Learning what a roadblock dynein light chain wants from a nanobody

What is the target? It is dynein light chain roadblock-type 2 from the salmon louse, Lepeophtheirus salmonis, a member of a family of small proteins associated with the dynein motor. The sequence used here may be one domain of it.

Target sequence: MLVEEMEEKFKRIVSHTRNEDVLGGLIIDEEGSVIKSTLDNKLTETYADFIAELVSNARKLFRNLDDDVTFFRYTTKKFNVMIALDKSFLFVVLTSSYLASNVN

What is the binder? It is a nanobody of 124 residues, which meets the target mainly through its three variable loops, CDR1, CDR2 and CDR3.

Starting binder sequence: QVQLVESGGGLVQAGGSLTLSCVASGRTRGFASMGWFRQAPGKEREFVAAIIMYDGSTNYADSVKGRFTISRDDAKNTVYLQMNSLKPEETAVYYCAADYNSTLSPSPSEYGYWGQGTQVTVSS

Computed backbone of the complex, before any changes:
Amino acid sequence: MLVEEMEEKFKRIVSHTRNEDVLGGLIIDEEGSVIKSTLDNKLTETYADFIAELVSNARKLFRNLDDDVTFFRYTTKKFNVMIALDKSFLFVVLTSSYLASNVN
Amino acid sequence: QVQLVESGGGLVQAGGSLTLSCVASGRTRGFASMGWFRQAPGKEREFVAAIIMYDGSTNYADSVKGRFTISRDDAKNTVYLQMNSLKPEETAVYYCAADYNSTLSPSPSEYGYWGQGTQVTVSS
Repeated sequence: MLVEEMEEKFKRIVSHTRNEDVLGGLIIDEEGSVIKSTLDNKLTETYADFIAELVSNARKLFRNLDDDVTFFRYTTKKFNVMIALDKSFLFVVLTSSYLASNVN
Repeated sequence: QVQLVESGGGLVQAGGSLTLSCVASGRTRGFASMGWFRQAPGKEREFVAAIIMYDGSTNYADSVKGRFTISRDDAKNTVYLQMNSLKPEETAVYYCAADYNSTLSPSPSEYGYWGQGTQVTVSS
């Protein structure tokens, strides 16, 4: 996959988060190697490790059922995380969580 | 948690060759960019070469073009520096550098991760 195609897919995911504050994005392969990141190095390291493992485990489950996962979304106290899976690449967008903005 | 470990340094005669290696150890996560810098005693750290790990794009310092080649091992997060026709003035500690953002910049400030260095000594 060309780098230009990767950036276009990233922009599409970001365009669907217009109601949330986008904190950044990350493109990694299934092994967790970073292709592109707008996050600082500490966040990139942490999220690349976590997401690569999370996606690997999820794909293992669904491939055993003759199925596959195409999209993850989850919310933590601090972040919403959207992960689009395309072939061997993971496109990750982080936005601020409404829960985090309401906690004091 | 991720460490960059250089190897392959040593003593070589002028005109000789050496290959340096840098392995990212820890989890099997790759950097977007890796490169090499060097520092001779009493001098500032000097750019040698850099590579974008995904597409293999490279940048070289003018002083090493045609003699040095940077390359990568896609499977293992390893970068190599093949140094040919070595000169005594290339005696230095050679450092591996890396970053999660893509960069071919000759500026050390663009790289967030550094190895401990390997000594290269070129005798006349």

How are the variants judged? Nothing here was measured in a laboratory: the structures and the binding outcomes are all computed predictions. Each variant is built on the parent sequence, meaning the best design so far. If it is predicted to improve, it becomes the new parent; otherwise the parent stays as it was.

What does the site look like? The target offers an acidic helix face with Glu45, Asp49 and Glu53, a polar spot at Asn41, and a greasier area around Met6, Val34, Ile35 and Phe89. In the starting model, the binder's CDR1 residues Arg27 and Arg29 pair with the acids, while the backbone of Gly30 bonds to Ser33 and Val34. In CDR2, Tyr54 covers Met6, Ile35 and Phe89. In CDR3, Tyr100 and Tyr113 sit around Asn41 and Glu45.

Is the Tyr100Arg and Tyr113Glu variant predicted to be better, worse, or the same as the parent sequence for binding the target? Worse, by prediction. Both tyrosines are in CDR3. Tyr100 packs against the target's Val34, Asn41, Thr44 and Glu45, and Tyr113 packs on Asn41 and hydrogen-bonds to Glu45. With both replaced, the model no longer finds a placement it trusts. Glu113 probably hurts by bringing negative charge towards Glu45, though the pair cannot be separated.

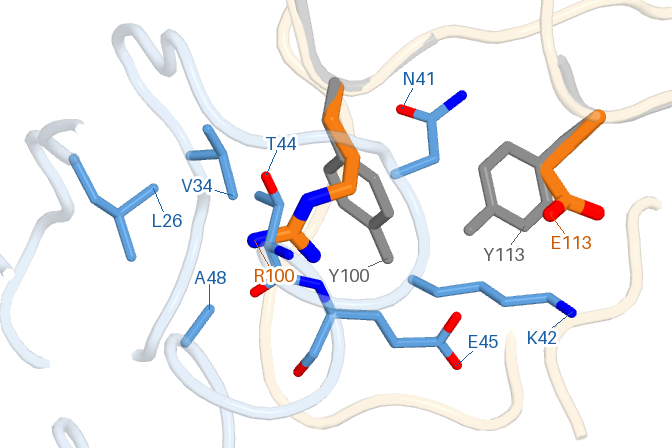
Tyr100Arg and Tyr113Glu laid onto the earlier pose, old side chains gray, new ones orange and target residues blue, including Val34, Asn41 and Glu45. These views use one predicted model apiece and draw its polar contacts as dashes; the description keeps to bonds found in a majority of the models.

Should I expect Thr28Arg with Tyr54Phe to leave binding intact, or change it? Change it, for the worse, the model predicts. Thr28, in CDR1, only grazes the target's Glu31. Tyr54, in CDR2, hydrogen-bonds to the backbone of Met1 and packs on Val3, Met6, Ile35 and Phe89. Phe54 keeps the ring but has no hydroxyl for that bond, which may be part of the cost. Arg28 brings a positive charge near an acid, so the contacts give no clear reason for it to hurt.

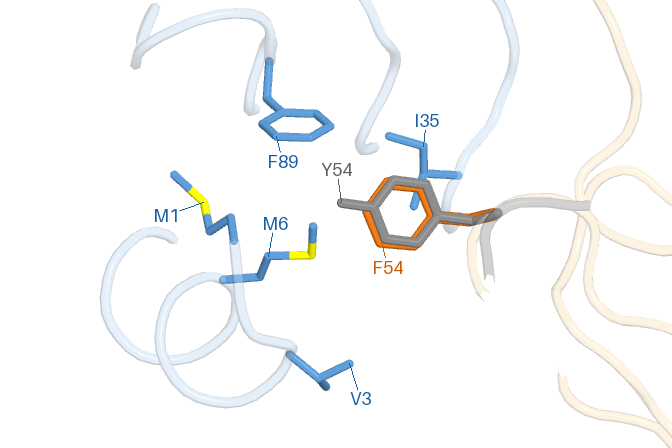
Tyr54Phe, with the target's Met1, Val3, Met6, Ile35 and Phe89.

My supervisor asked me to check the version with Tyr54Ile and Tyr100Thr: is it expected to be a better binder than the parent sequence? No, it is predicted to be a poorer one. Here the CDR2 tyrosine over Met6, Ile35 and Phe89 and the CDR3 tyrosine beside Asn41 and Glu45 both go, and the computed complex loses its definition. Neither isoleucine nor threonine has an aromatic ring, so the likely loss is broad contact surface at two places at once.

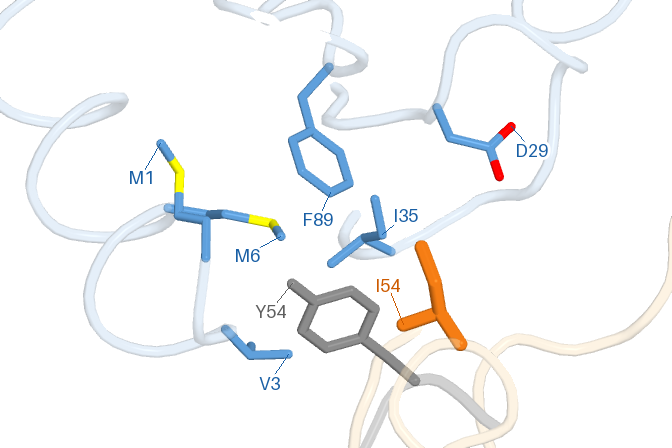
Tyr54Ile, with the target's Met1, Met6, Asp29, Ile35 and Phe89.

Can you tell me whether the Thr28Ile and Asn101Leu variant is predicted better, worse, or the same? Worse, according to the model. Thr28 in CDR1 lies by the target's Glu31, and Asn101 in CDR3 lightly meets Ser37, Thr38 and Leu39. These are slight contacts, yet the variant has no dependable pose. Both replacements trade a polar side chain for a greasy one next to polar or charged neighbors, which may be the trouble.

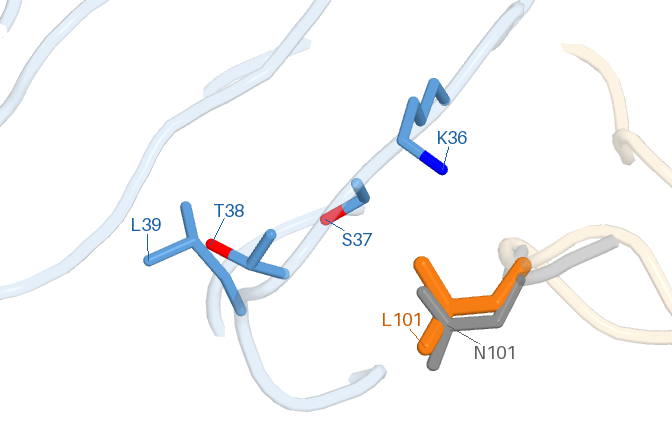
Asn101Leu laid onto the earlier pose, with the target's Lys36, Ser37, Thr38 and Leu39.

Would Asp99Tyr plus Asn101Phe leave predicted binding intact, or change it? Change it, for the worse. Both positions are in CDR3: Asp99 hydrogen-bonds to the target's Asn41, and Asn101 brushes Ser37, Thr38 and Leu39. The variant's placement is too uncertain to read new contacts from. Two large rings replace two small polar side chains, so crowding is a reasonable guess.

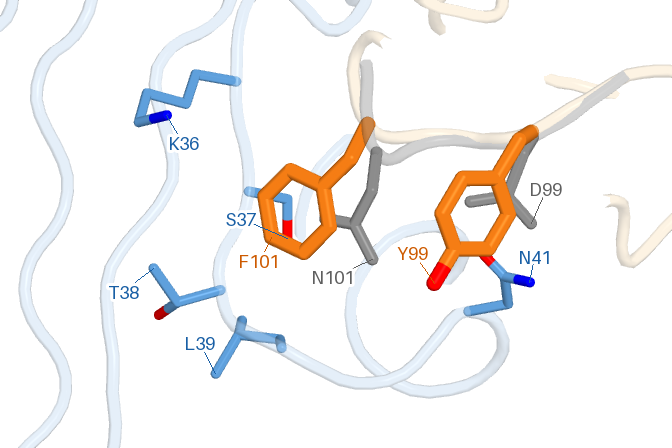
Asn101Phe and Asp99Tyr laid onto the earlier pose, with the target's Ser37, Thr38, Leu39 and Asn41.

Is the version carrying Asn101Thr and Tyr113Pro expected to bind better than the parent sequence? No, the prediction makes it a poorer binder. Asn101 has only its light touch on Ser37, Thr38 and Leu39 to lose. Tyr113 has more at stake, with its packing on Asn41 and its bond to Glu45. Proline has neither the ring nor the hydroxyl, so it cannot replace that side chain's role, and the modelled pose becomes unreliable.

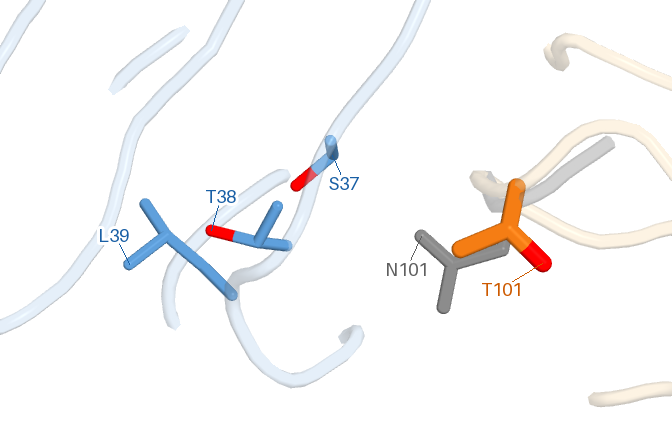
Asn101Thr laid onto the earlier pose, with the target's Ser37, Thr38 and Leu39.

How does the Tyr100Lys and Gly112Ser variant compare: better, worse, or the same? Worse, as predicted. Tyr100 again gives up its packing on Val34, Asn41, Thr44 and Glu45, while Gly112, also in CDR3, merely skims Asn41. Lysine could in principle attract Glu45, but the model does not settle on a pose. The inference is that a positive charge does not make up for the missing ring.

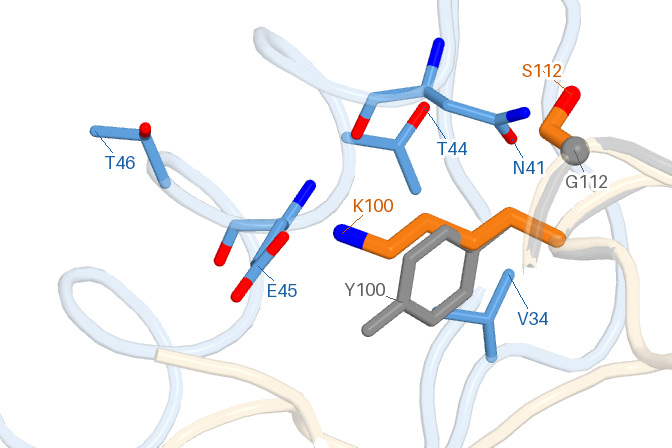
Tyr100Lys and Gly112Ser laid onto the earlier pose, with the target's Val34, Asn41, Thr44 and Glu45.

Should I expect Tyr100Leu with Asn101Trp to change binding? Yes, for the worse, in the model's estimate. These are neighbors in CDR3, one packed between Val34 and Glu45, the other near Ser37, Thr38 and Leu39. Leucine is still greasy but lacks tyrosine's ring and hydroxyl, which may explain part of the loss. Trp101 adds bulk where there was a small amide, and no firm pose emerges.

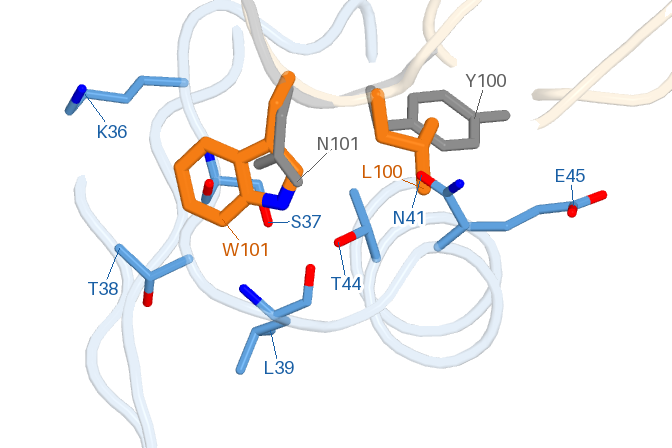
Tyr100Leu and Asn101Trp laid onto the earlier pose, with the target's Ser37, Leu39, Asn41 and Glu45.

I would be grateful for a check on Tyr54Trp with Asn101Gln: is it predicted to be the better binder? Yes, it is, and it becomes the parent sequence. Trp54 loses the bond to Met1 and the contact with Val3 but still packs on Met6, Ile35 and Phe89. Gln101 now hydrogen-bonds through its side chain to the backbone of Thr38 and Leu39. In CDR1, Thr28 gains packing on Glu45, Ala48 and Asp49, while Arg29 loses its salt bridge with Asp49. The longer amide's new bonds probably help, but the two replacements arrive together and cannot be ranked.

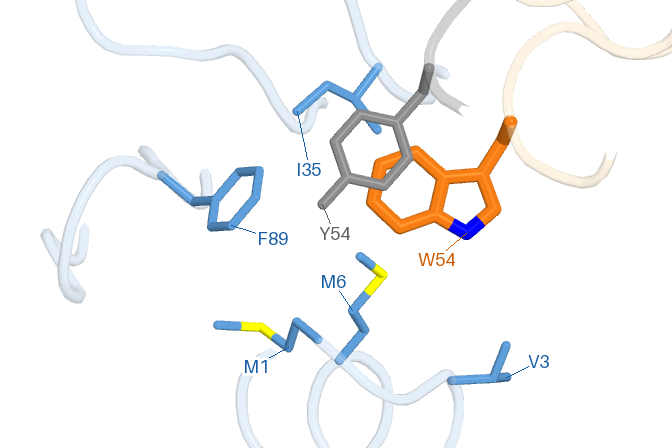
Tyr54Trp, with the target's Met1, Val3, Met6, Ile35 and Phe89.

Against this new parent, is the Phe31Arg and Tyr113Arg variant predicted better, worse, or the same? Much worse. Phe31, in CDR1, lightly meets the target's Val34, and Tyr113 still packs on Asn41 and bonds to Glu45. Although Arg113 would put positive charge near Glu45, the model has no convincing pose. As at position 100, charge seems a poor substitute for tyrosine's ring.

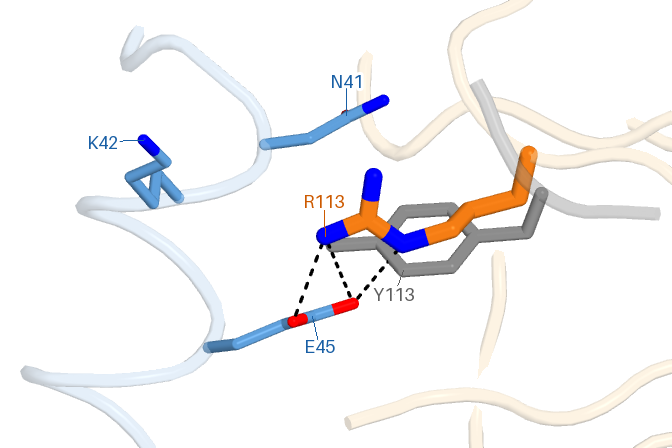
Tyr113Arg, with the target's Asn41, Lys42 and Glu45.

Does Arg27Gly together with Gly30Pro leave predicted binding intact? No, it changes it greatly for the worse. Both sit in CDR1. Arg27 packs on Asp49 and forms a salt bridge with it, and the backbone of Gly30 bonds to Ser33 and Val34. Gly27 has no side chain to pair with the acid, a likely loss, and proline's rigid ring may disturb the backbone. The interface is no longer resolved with any confidence.

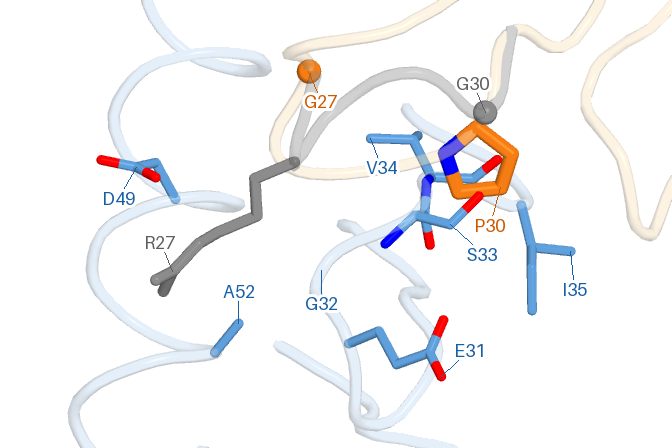
Arg27Gly and Gly30Pro laid onto the earlier pose, with the target's Ser33, Val34 and Asp49.

Is the version with Gln101Asn and Ser102Asp expected to beat the parent sequence? No, it is predicted to be a far poorer binder. In CDR3, Gln101 bonds to the backbone of Thr38 and Leu39, and Ser102 has no lasting contact. Asn101 carries the same amide on a shorter side chain, so it may not reach as well. Asp102 adds a negative charge, and its share of the loss is unknown.

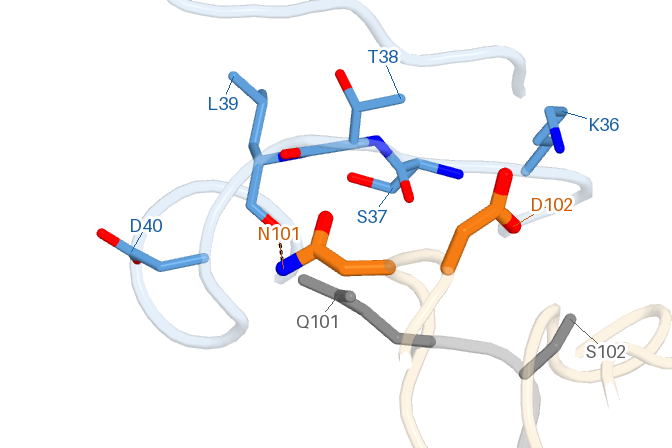
Gln101Asn and Ser102Asp, with the target's Ser37, Thr38, Leu39 and Asp40.

What of the Gly30Glu and Tyr113His variant: better, worse, or the same? Far worse, on prediction. Gly30 has no side chain and meets Ser33 and Val34 through its backbone; Tyr113 holds Asn41 and Glu45. Glu30 adds both bulk and negative charge near an acidic surface, a plausible source of strain. Histidine is aromatic, but it does not rescue the pose.

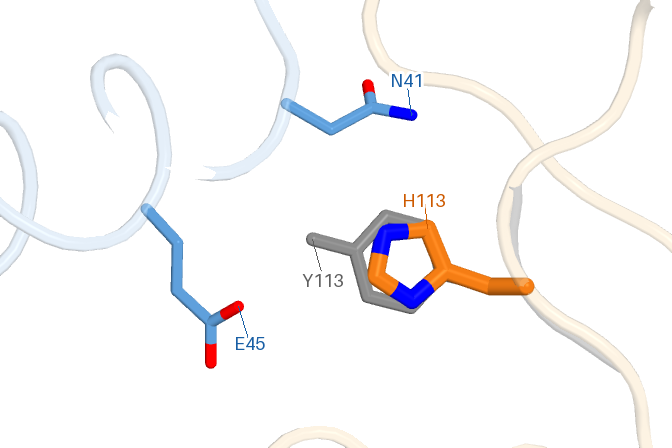
Tyr113His laid onto the earlier pose, with the target's Asn41 and Glu45.

Should I expect Arg27Lys with Asp99Arg to leave binding intact, or change it? Change it, strongly for the worse, by the model's account. Arg27 pairs with the target's Asp49, and Asp99 bonds to Asn41. Lys27 keeps the positive charge, so losing charge cannot be the reason there. Arg99 reverses the charge and adds length. With no reliable pose, the contacts do not say which change matters more.

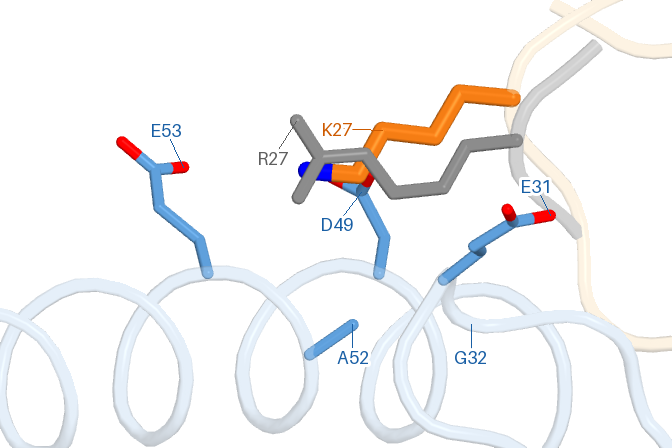
Arg27Lys laid onto the earlier pose, with the target's Glu31, Asp49 and Glu53.

Could you check whether Thr28Ser with Tyr111Trp is predicted to be the better binder? Yes, it is, and it becomes the new parent. Ser28, in CDR1, still packs on Glu45 and now hydrogen-bonds to Asp49, a small polar fit that may help. Trp111, in CDR3, has no lasting target contact, and neither did the tyrosine. Elsewhere, Val2's backbone bonds to Glu45 and Gln101's side chain to the backbone of Ser37, while Arg27 loses its salt bridge with Asp49 and Trp54 its packing on Met6 and Ile35. The gain is therefore not fully explained.

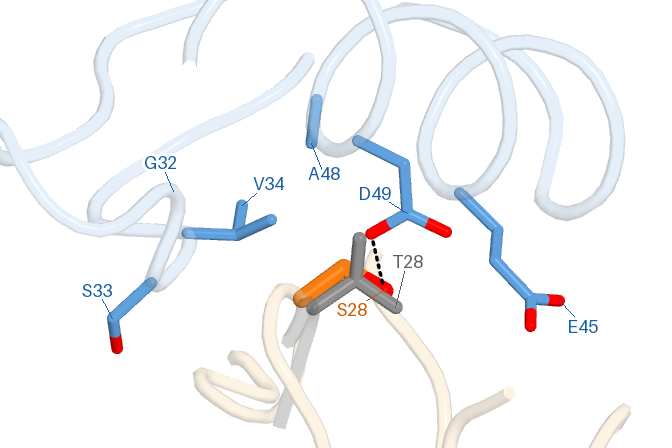
Thr28Ser, with the target's Val34, Glu45, Ala48 and Asp49.

Is the Asp99Asn and Ser102Gly variant predicted better, worse, or the same as that parent? Better, and it takes over as parent. Asn99 loses the bond to the target's Asn41, while Gly102 just reaches Ile35. The whole binder shifts: Gly30 forms a backbone bond with Val34 and Ala32 packs on Val34 and Ile35, but Val2 loses its bond to Glu45 and Arg27 its contacts with Ser33 and Asp49. Removing a negative charge near an acidic target may help, but the shift prevents a firm explanation.

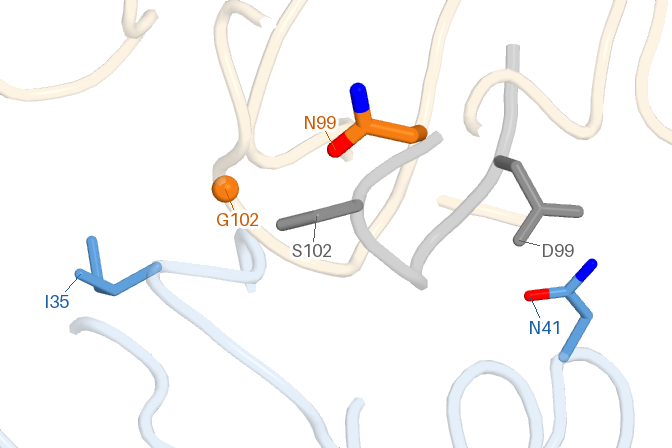
Asp99Asn and Ser102Gly, with the target's Ile35 and Asn41.

Would Gly30Tyr plus Asp55Trp alter predicted binding? Yes, greatly for the worse. Gly30 lies close to the target, its backbone bonded to that of Val34, whereas Asp55 in CDR2 has no steady contact. A large side chain at position 30 probably crowds this close approach, and the model offers no trustworthy arrangement.

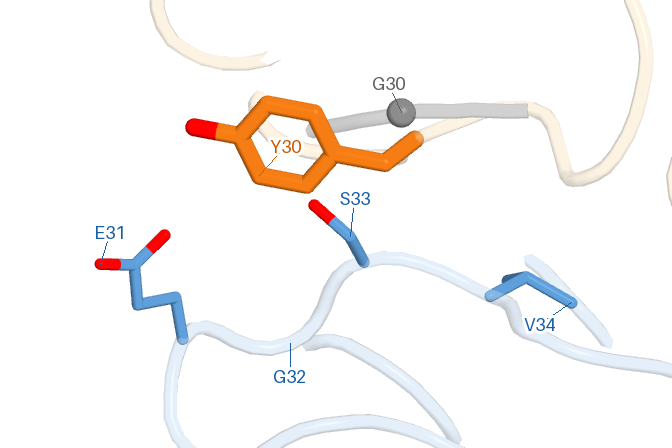
Gly30Tyr laid onto the earlier pose, with the target's Glu31, Gly32, Ser33 and Val34.

Is the version with Arg29Ser and Asp55Glu expected to be a better binder than the parent sequence? Yes, the prediction favors it, and it replaces the parent. Arg29, in CDR1, only skims Glu31, Gly32, Ser33 and Asp49, and Ser29 makes no steady contact; nor does residue 55, before or after. The visible gain is next door, where Ser28 bonds to Glu45 and Asp49 through its side chain and backbone. Tyr100 loses a bond to Glu45. Why these replacements help is not clear from their own contacts.

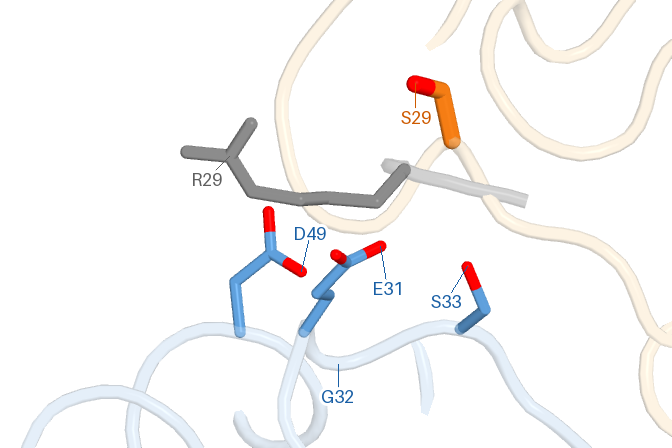
Arg29Ser, with the target's Glu31, Gly32, Ser33 and Asp49.

And the Gly30Asp and Gly112Ala variant: better, worse, or the same? Far worse, by prediction. Gly30 still shares its backbone bond with Val34, and Gly112 lightly touches Asn41. Asp30 puts a negative side chain near Glu31 and Asp49, so repulsion is a fair inference. Once more the modelled pose is not dependable.

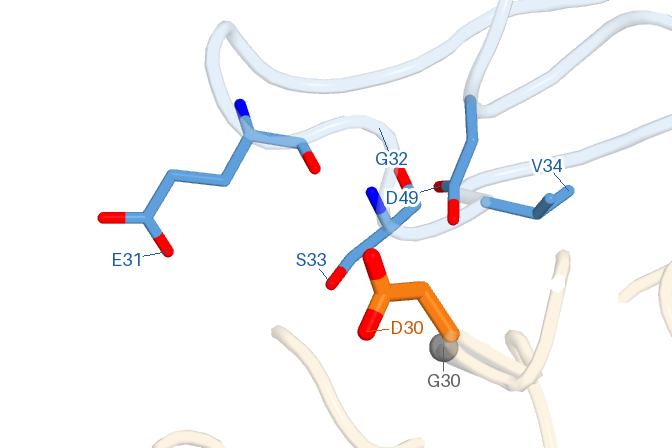
Gly30Asp laid onto the earlier pose, with the target's Glu31, Ser33, Val34 and Asp49.

Which design finishes as the best? It is the parent sequence that carries Thr28Ser, Arg29Ser, Tyr54Trp, Asp55Glu, Asp99Asn, Asn101Gln, Ser102Gly and Tyr111Trp. It is predicted to bind far better than the starting design, with moderate confidence in its interface. Arg27 now pairs with the target's Glu53, and Gln101 bonds to Asn41. One blemish remains: the binder's Asp74 lies near the target's Asp29, and the two carry like charges.

Final binder sequence: QVQLVESGGGLVQAGGSLTLSCVASGRSSGFASMGWFRQAPGKEREFVAAIIMWEGSTNYADSVKGRFTISRDDAKNTVYLQMNSLKPEETAVYYCAANYQGTLSPSPSEWGYWGQGTQVTVSS

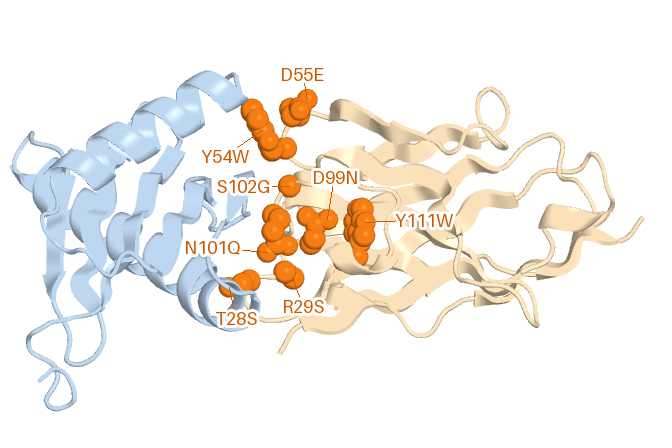
The whole final complex, target pale blue and binder pale orange, with the side chains that differ from the start as orange spheres.

So what does this target want from a binder? The predictions favor tyrosine at 100 and 113, around Asn41 and Glu45: every replacement tried at either lowers the ranking, whether charged, greasy or small, though always alongside a second change. They favor glycine at 30, where proline, glutamate, tyrosine and aspartate all appear in much weaker variants. Arginine at 27 suits the acids Asp49 and Glu53, and neither glycine nor lysine is found in a successful variant.

Where is there room to improve? Over Met6, Ile35 and Phe89, position 54 favors a broad aromatic, with tryptophan in an improved variant and phenylalanine and isoleucine in weaker ones. Position 28 favors a small polar residue such as serine beside Glu45 and Asp49. Glutamine at 101 and asparagine at 99 also belong to improved variants, while bulky side chains at either do not. The benefits at 29, 55, 102 and 111 are harder to explain, since those residues hardly touch the target.

What is best avoided? The predictions advise against side chains at position 30, extra negative charge close to the acidic helix, and giving up the CDR3 tyrosines for charge alone. As the replacements were made in pairs, each of these lessons is a well-supported guess, not an isolated effect.